Nanobody variants against coenzyme PQQ synthesis protein D (PqqD)

The target is PqqD: MALRFGADVSTAATDYGTVLLDQRTGQYWELNPTATLVIETLMAGGDEEAATTALMREYDVPQSQARNDVNTLVQDLRASGLAT

The starting nanobody, numbered sequentially along its chain, is: EVQLVESGGGVVQPGGSLRLSCAASGFSISLYDLYWYRQAAGIERELIASILYDGTTNYVDSVKGRFTISRDNSENTMYLQMNSLRAEDTGLYYCARRDLVRRVEDEPALYWGQGTLVTVSS

Modelled complex:
Amino acid sequence: MALRFGADVSTAATDYGTVLLDQRTGQYWELNPTATLVIETLMAGGDEEAATTALMREYDVPQSQARNDVNTLVQDLRASGLAT
Amino acid sequence: EVQLVESGGGVVQPGGSLRLSCAASGFSISLYDLYWYRQAAGIERELIASILYDGTTNYVDSVKGRFTISRDNSENTMYLQMNSLRAEDTGLYYCARRDLVRRVEDEPALYWGQGTLVTVSS
């Protein structure tokens, strides 16, 4: 299932990574640079496998670990109400 | 399952050295910012060193120049080399991992190990 930020979620690049503003709650969230790469890949139309491949290429990590980390990030974003 | 297991603690004399290890499983340490904290008896845990996803290191003043944080991504293990140890370095040392996404208002949501004890005594 494709990842989508909620309609009331704004994003901004930072020196560290990405900041999300949930305009519905007024809460700010921070993504580190590796989470930012995953999110950018998914928002560009990639699937979770494409994001896994991006992590492996950039950070030299095993496929099973990268896939697990992508899955965890997507689950965390959904659980936080930031994405669907 | 995410796990962090610290080891390498022990008893040393002032001026001595120890190397702590933090073995990680269930995630790739190269994707996360990692930290060493310590806790002396009766006080809150304090951050002493960090190593970011890109290898950038930071230290608090009390350990700068004496402690070195590093990692070995192929072993999925972080290290803390502690030199010129002092009595005030005595405490329980924890490694920690920050989540990839966190609410800015929260205290850092960190995954913790169980700690390894360092005692510096004459």
């Amino acid at each position: 299932m494709a990842l989508r930020f909620g309609a009331d979620v704004s994003t901004a690049a930072t020196d560290y990574g990405t900041v999300l503003l949930d305009q519905r709650t007024g809460q700010y969230w921070e993504l580190n640079p590796t989470a930012t790469l995953v999110i950018e890949t998914l928002m560009a139309g990639g699937d979770e496998e494409a994001a896994t491949t991006a992590l492996m290429r950039e950070y030299d990590v095993p496929q099973s670990q990268a896939r697990n980390d992508v899955n965890t990030l997507v689950q965390d974003l959904r659980a936080s109400g930031l994405a669907t | 399952e995410v796990q962090l297991v610290e080891s390498g603690g022990g008893v040393v004399q002032p001026g001595g050295s120890l190397r702590l290890s933090c073995a990680a499983s269930g995630f790739s340490i190269s994707l996360y910012d990692l930290y060493w904290y310590r806790q002396a008896a009766g006080i809150e845990r304090e951050l002493i060193a960090s190593i970011l996803y890109d290898g950038t290191t930071n230290y608090v003043d009390s350990v700068k120049g004496r402690f070195t944080i590093s990692r070995d991504n192929s072993e999925n293990t972080m290290y803390l080399q502690m030199n010129s140890l002092r009595a005030e370095d005595t405490g329980l040392y924890y490694c920690a991992r920050r989540d990839l996404v966190r609410r800015v208002e929260d205290e850092p949501a960190l995954y913790w190990g169980q700690g390894t004890l360092v005692t510096v005594s004459s």

All structures and binding changes described here are computational predictions, not experimental observations.

1. Assume V104I is introduced in the binder's CDR3. Is binding predicted to drop? No, it is predicted to stay level, so the starting design remains the baseline. Like valine, Ile104 forms a backbone hydrogen bond with target Tyr28 and rests against Tyr28 and Trp29. It also reaches target Val19 and Glu30, with no evident benefit.

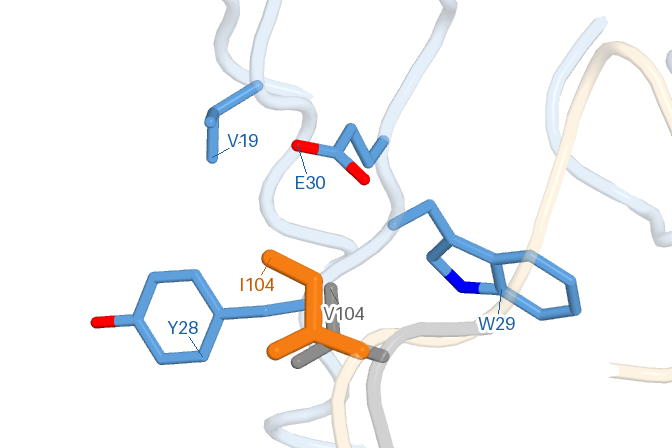
V104I is shown with the old side chain in gray, the new one in orange, and target Val19, Tyr28, Trp29 and Glu30 in blue. These views use one predicted model apiece and draw its polar contacts as dashes; the discussion ignores those that don't recur across predictions.

2. Is it true that V101L, in CDR3, would leave binding unaffected? No, predicted binding rises, and this variant becomes the baseline. Val101 touches target Trp29, Leu31 and Leu73. Leucine keeps Trp29 and Leu31 and trades Leu73 for Asp76, Leu77 and Leu82, suggesting that its longer reach suits this largely hydrophobic pocket between strand and helix.

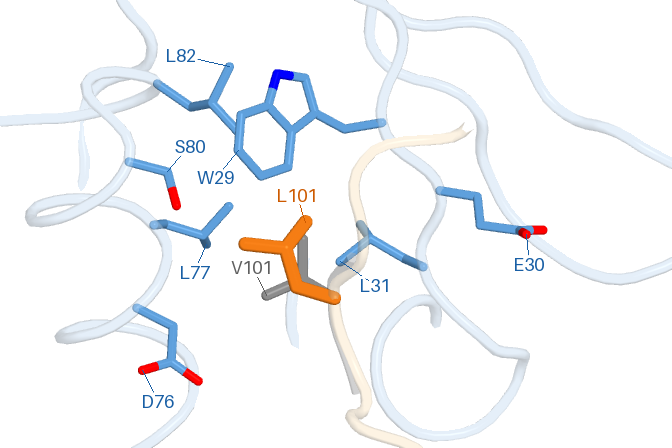
V101L is shown among target Trp29, Leu31, Asp76, Leu77 and Leu82.

3. Is predicted binding better after R103V in CDR3, or not? It is worse. Arginine and valine both lie against target Gln27 and Trp29, so the contacts do not explain the loss. Arginine's long, positively charged side chain may suit the tryptophan ring better.

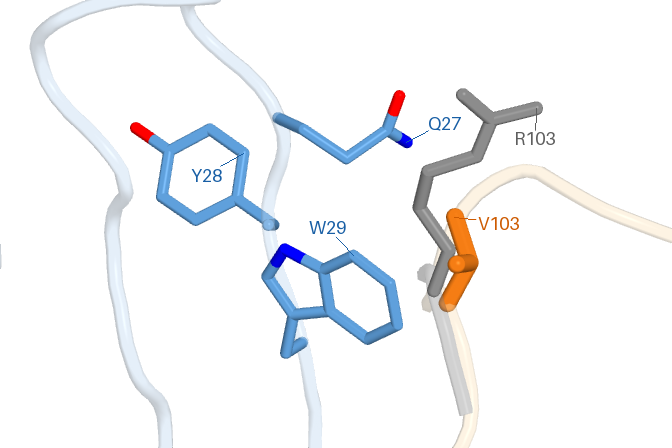
R103V is shown beside target Gln27, Tyr28 and Trp29.

4. Can you say whether the binder attaches better after Y53D in CDR2? No, it is predicted to attach less well. Tyr53 lies against target Pro33, Thr34 and Tyr59. Aspartate keeps Pro33 and hydrogen-bonds to Thr34 but loses Tyr59, and, among other shifts, binder Ser28 loses its hydrogen bonds to target Asp69. The new polar contacts apparently cannot replace the aromatic ring's packing.

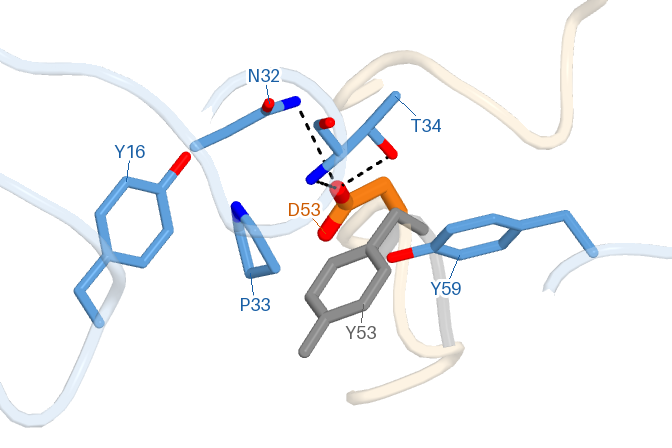
Y53D is shown near target Pro33, Thr34 and Tyr59.

5. Might the CDR3 variant R102Y be expected to bind more poorly? No, predicted binding is similar, and the baseline stands. Tyrosine preserves the backbone hydrogen bond with target Glu30 and replaces arginine's salt bridge to it with a hydrogen bond and packing. Binder Arg98 also loses its salt bridge to Glu30, so charge pairing here seems dispensable.

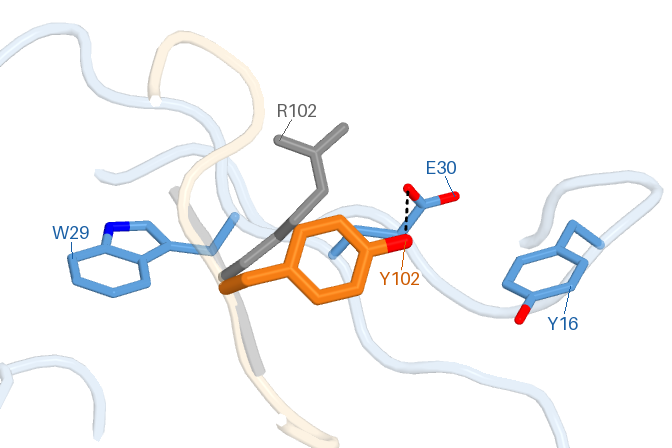
R102Y is shown with target Tyr16, Trp29 and Glu30.

6. Could you say whether L101I is a favorable edit? It is predicted to be unfavorable, so Leu101 stays. Isoleucine still meets target Trp29, Leu31 and Leu77, but gives up Asp76 and Leu82 for Leu73. Since the two side chains are isomers, shape is the likely cause: isoleucine, like valine, branches close to the backbone.

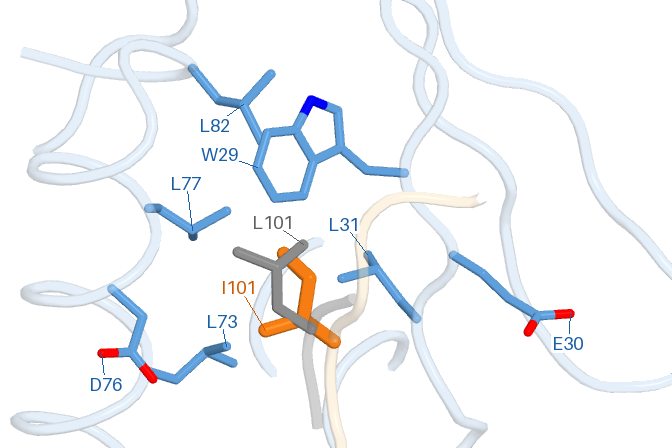
L101I is shown among target Trp29, Leu31, Leu73, Asp76, Leu77 and Leu82.

7. Assume S28K and D33V are introduced together in CDR1. Is binding predicted to drop? Yes, and steeply. In the baseline, Ser28 hydrogen-bonds to target Gln65 and Asp69, and Asp33 to target Tyr16. The variant cannot be placed reliably on the target. Losing those small polar side chains may matter, but neither edit can be blamed alone.

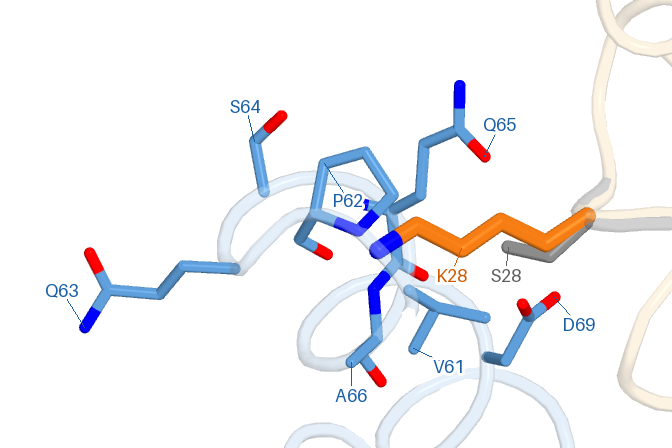
S28K is laid onto the earlier design's pose, near target Val61, Gln65 and Asp69.

8. Is it true that L31R, in CDR1, would leave binding unaffected? No, predicted binding falls sharply. Binder Leu31 nestles among target Thr34, Leu55, Tyr59, Val61 and Asp69, while its backbone hydrogen-bonds to Asn32 and Thr34. No dependable binding arrangement emerges with arginine, probably because a long, charged side chain fits poorly in this mostly nonpolar pocket.

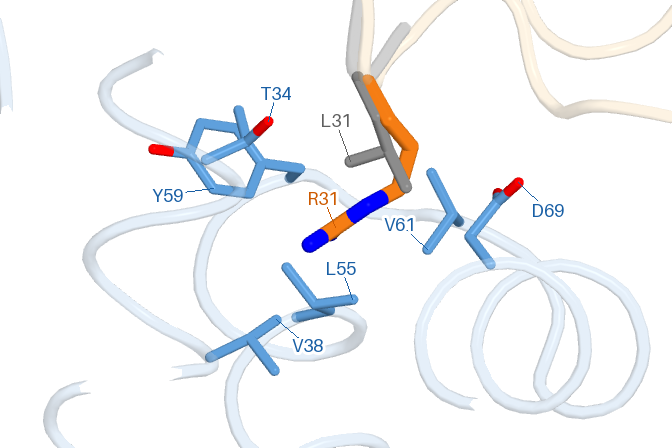
L31R is laid onto the earlier design's pose, among target Thr34, Leu55, Tyr59, Val61 and Asp69.

9. Is predicted binding better after R103W, or not? It is worse. Tryptophan touches target Gln27 and Trp29 just as arginine does, leaving no obvious cause in the contacts. Bulk alone does not appear to be what this CDR3 position needs.

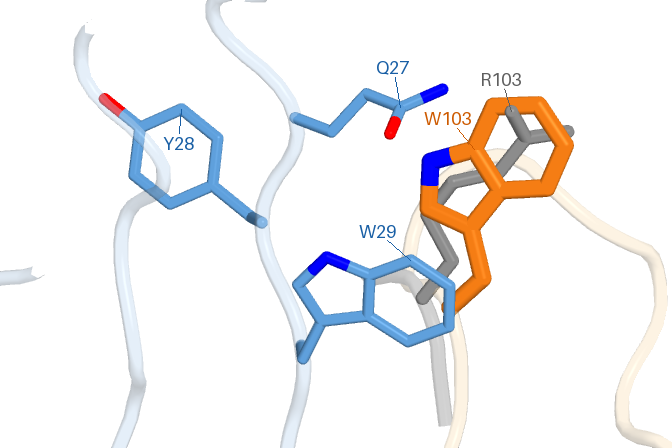
R103W is shown beside target Gln27, Tyr28 and Trp29.

10. Would you say the binder attaches better after R103T? No, it is predicted to attach less well. Threonine keeps arginine's contact with target Trp29 but loses Gln27, plausibly because it is too short to cover the same stretch of strand.

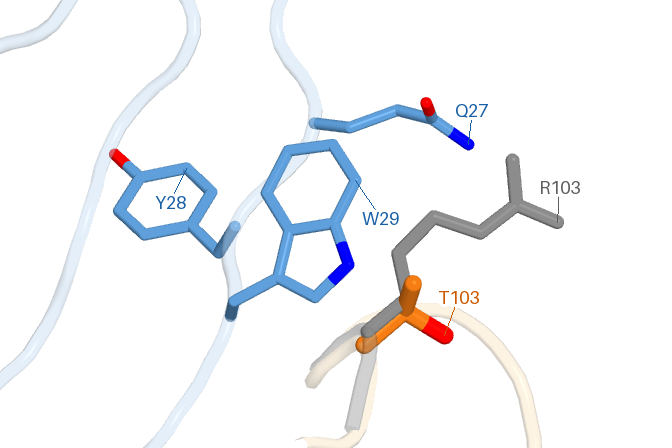
R103T is shown with target Gln27, Tyr28 and Trp29.

11. Might a variant with S28Q in CDR1 and V104W in CDR3 bind more poorly? Yes, poorer binding is expected. Gln28 leans on target Val61 and Gln65 but lacks serine's hydrogen bonds to Gln65 and Asp69, including the one from its backbone. Trp104 holds on to target Tyr28 and exchanges Trp29 for Val19 and Glu30. Either enlargement, or both, could be responsible.

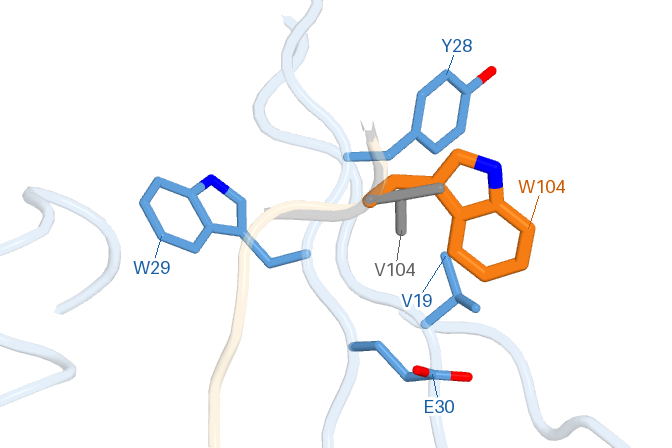
V104W is shown near target Val19, Tyr28, Trp29 and Glu30.

12. Could you say whether S28A, in CDR1, is a favorable edit? Yes, it is predicted to be favorable, and it joins V101L in the baseline. Alanine gives up serine's side-chain hydrogen bonds to target Gln65 and Asp69, but rests against Gln65 and keeps the backbone bond to Asp69. Binder Tyr32 also gains contact with target Asp69, and binder Leu100 with target Leu73. A small side chain may let the loop settle against the helix without needing a hydroxyl.

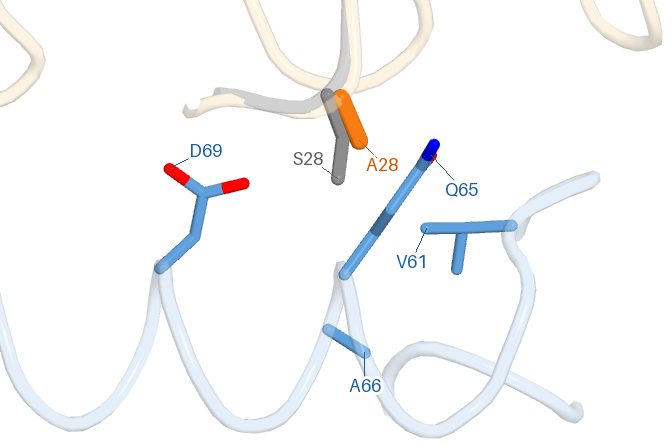
S28A is shown beside target Val61, Gln65, Ala66 and Asp69.

13. Assume R103D is introduced. Is binding predicted to drop? Yes, it is. Aspartate still touches target Trp29 and hydrogen-bonds to Gln27, where arginine packs, so the contacts offer little explanation. Valine, tryptophan and threonine also fall short here, which suggests that arginine's combination of length and positive charge matters.

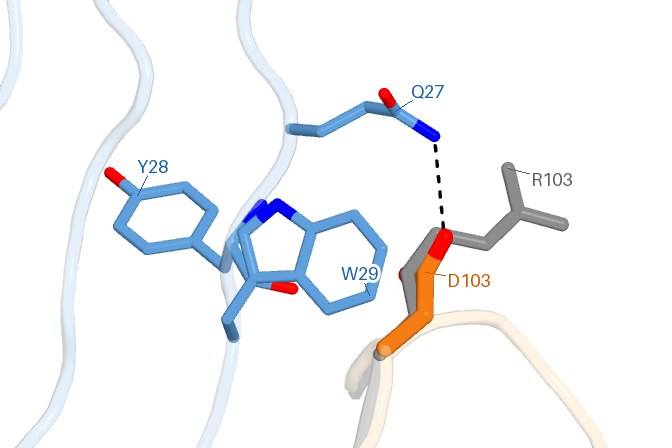
R103D is shown near target Gln27, Tyr28 and Trp29.

14. Is it true that L101F would leave binding unaffected? No, predicted binding drops. Phenylalanine keeps all of leucine's partners and adds target Leu73 and Ser80, while binder Leu100 shifts its packing from target Leu73 to Asn32. The ring may crowd a pocket that leucine already fills well: touching more of the target need not mean fitting it better.

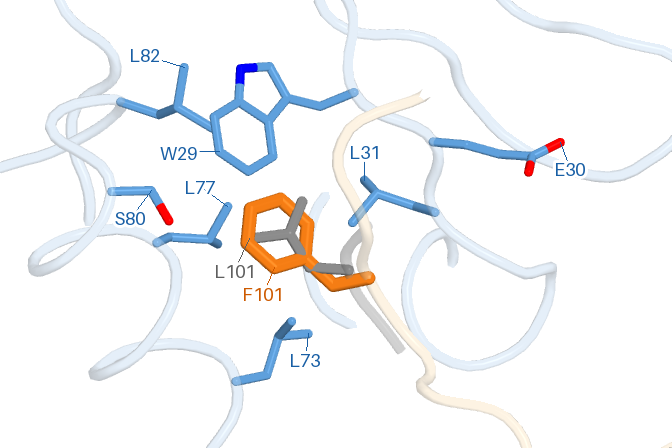
L101F is shown among target Trp29, Leu31, Leu73, Leu77, Ser80 and Leu82.

15. Is predicted binding better after R98L and L101S together in CDR3, or not? It is far worse, and the variant's position on the target is uncertain. In the baseline, Arg98 only grazes target Glu30, whereas Leu101 occupies the pocket lined by target Trp29, Leu31, Leu77 and Leu82. Putting a small polar serine there is a plausible cause, though the edits are not tested separately.

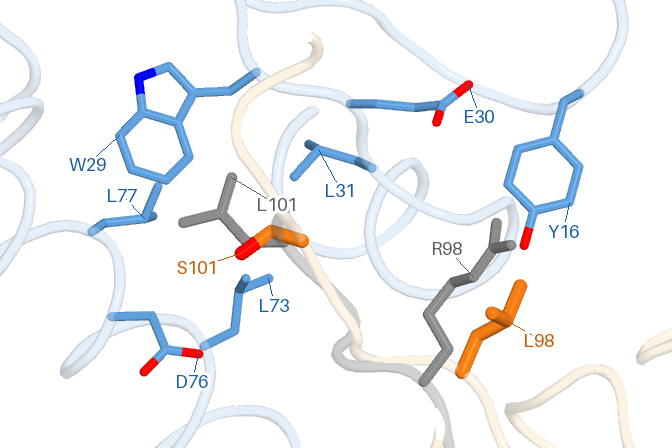
R98L and L101S are shown with target Tyr16, Trp29, Glu30, Leu31 and Leu77.

16. Can you say whether the binder attaches better after V104L? No, it is predicted to attach about as before, so Val104 stays. Like isoleucine, leucine retains the backbone bond to target Tyr28 and valine's packing, and adds target Val19 and Glu30. Binder Asn73, in the framework, also gains a hydrogen bond to target Asp60, without a clear net gain.

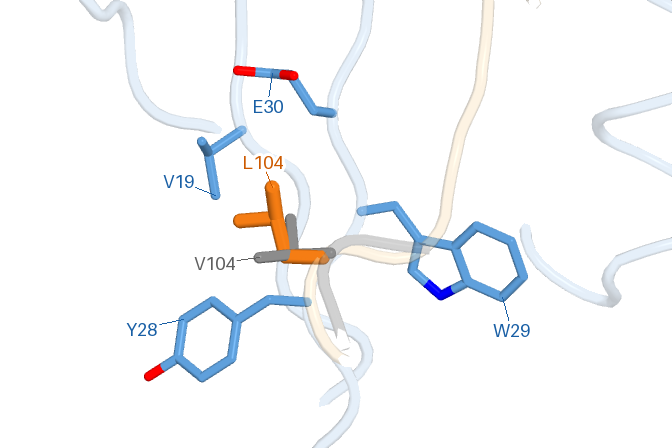
V104L is shown beside target Val19, Tyr28, Trp29 and Glu30.

17. Might a variant with E107R and P108D, late in CDR3, be expected to bind more poorly? No, it is predicted to bind far better, and both edits enter the baseline. Neither position has a lasting contact with the target, before or after. Binder Asn73 gains a hydrogen bond to target Asp60 and binder Leu100 leaves target Leu73, which hardly explains so large an effect. Altered charge or the removal of proline might favor the loop's bound shape, but neither edit can be credited alone.

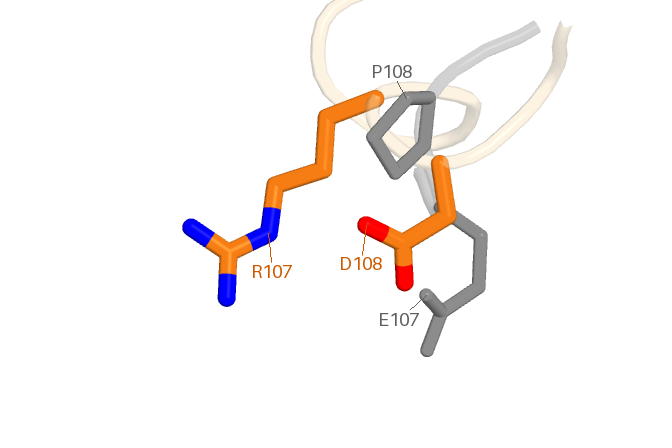
E107R and P108D are shown with the old binder laid onto the new pose and no target residue close enough to draw.

18. Could you say whether S30A with L31Q, in CDR1, is a favorable change? It is predicted to be strongly unfavorable, and no trustworthy complex emerges. Alanine lacks the hydroxyl with which Ser30 bonds to the backbone of target Asp60, and glutamine puts a polar amide where leucine meets target Leu55 and Tyr59. The result echoes L31R, although S30A may contribute too.

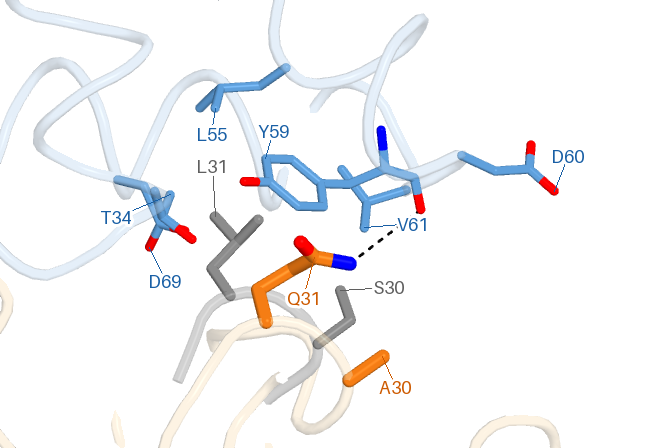
S30A and L31Q are shown near target Thr34, Leu55, Tyr59 and Asp60.

19. Assume D33Y is introduced in CDR1. Is binding predicted to drop? Yes, so Asp33 stays. Tyrosine forfeits aspartate's hydrogen bond to target Tyr16 and lies against target Asn32 and Pro33 instead. Gains elsewhere, including a salt bridge from binder Arg98 to target Glu30, apparently do not make up for it.

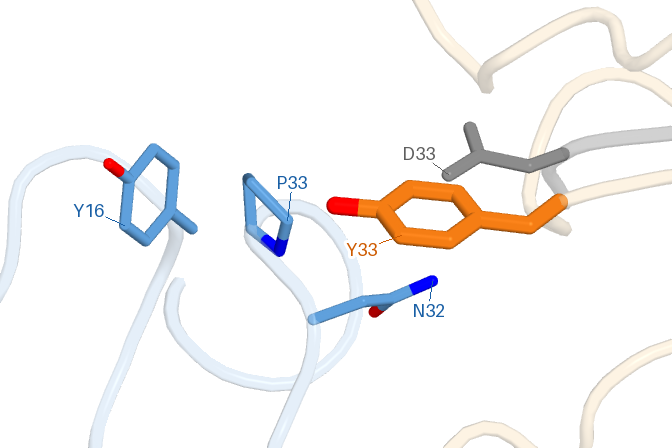
D33Y is shown beside target Tyr16, Asn32 and Pro33.

The best design overall carries S28A, V101L, E107R and P108D, and is predicted to bind far better than the start: EVQLVESGGGVVQPGGSLRLSCAASGFAISLYDLYWYRQAAGIERELIASILYDGTTNYVDSVKGRFTISRDNSENTMYLQMNSLRAEDTGLYYCARRDLLRRVEDRDALYWGQGTLVTVSS

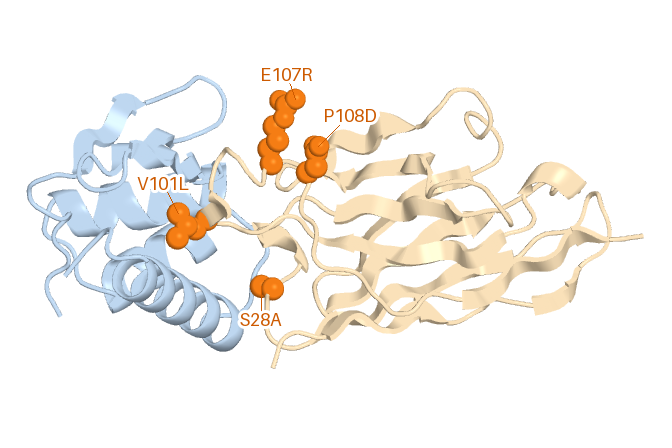
The final complex is shown with the target in pale blue, the binder in pale orange, and side chains that differ from the start as orange spheres.

Against PqqD, the predictions favor a binder with leucines in two largely hydrophobic pockets: Leu31 against target Thr34, Leu55 and Tyr59, and Leu101 against target Trp29, Leu31, Leu77 and Leu82. The CDR3 backbone at positions 100, 102 and 104 pairs with target Asn32, Glu30 and Tyr28. Along that stretch, position 102 accepts arginine or tyrosine and position 104 accepts valine, isoleucine or leucine, while position 103 prefers arginine to every replacement tried.

The predictions also favor a small alanine at binder position 28, a hydrogen-bonding aspartate at 33, an aromatic tyrosine at 53 and, away from the interface, Arg107 and Asp108 as a pair. They argue against charged or polar side chains in place of the pocket leucines, valine, isoleucine or phenylalanine at 101, aspartate at 53 and tyrosine at 33.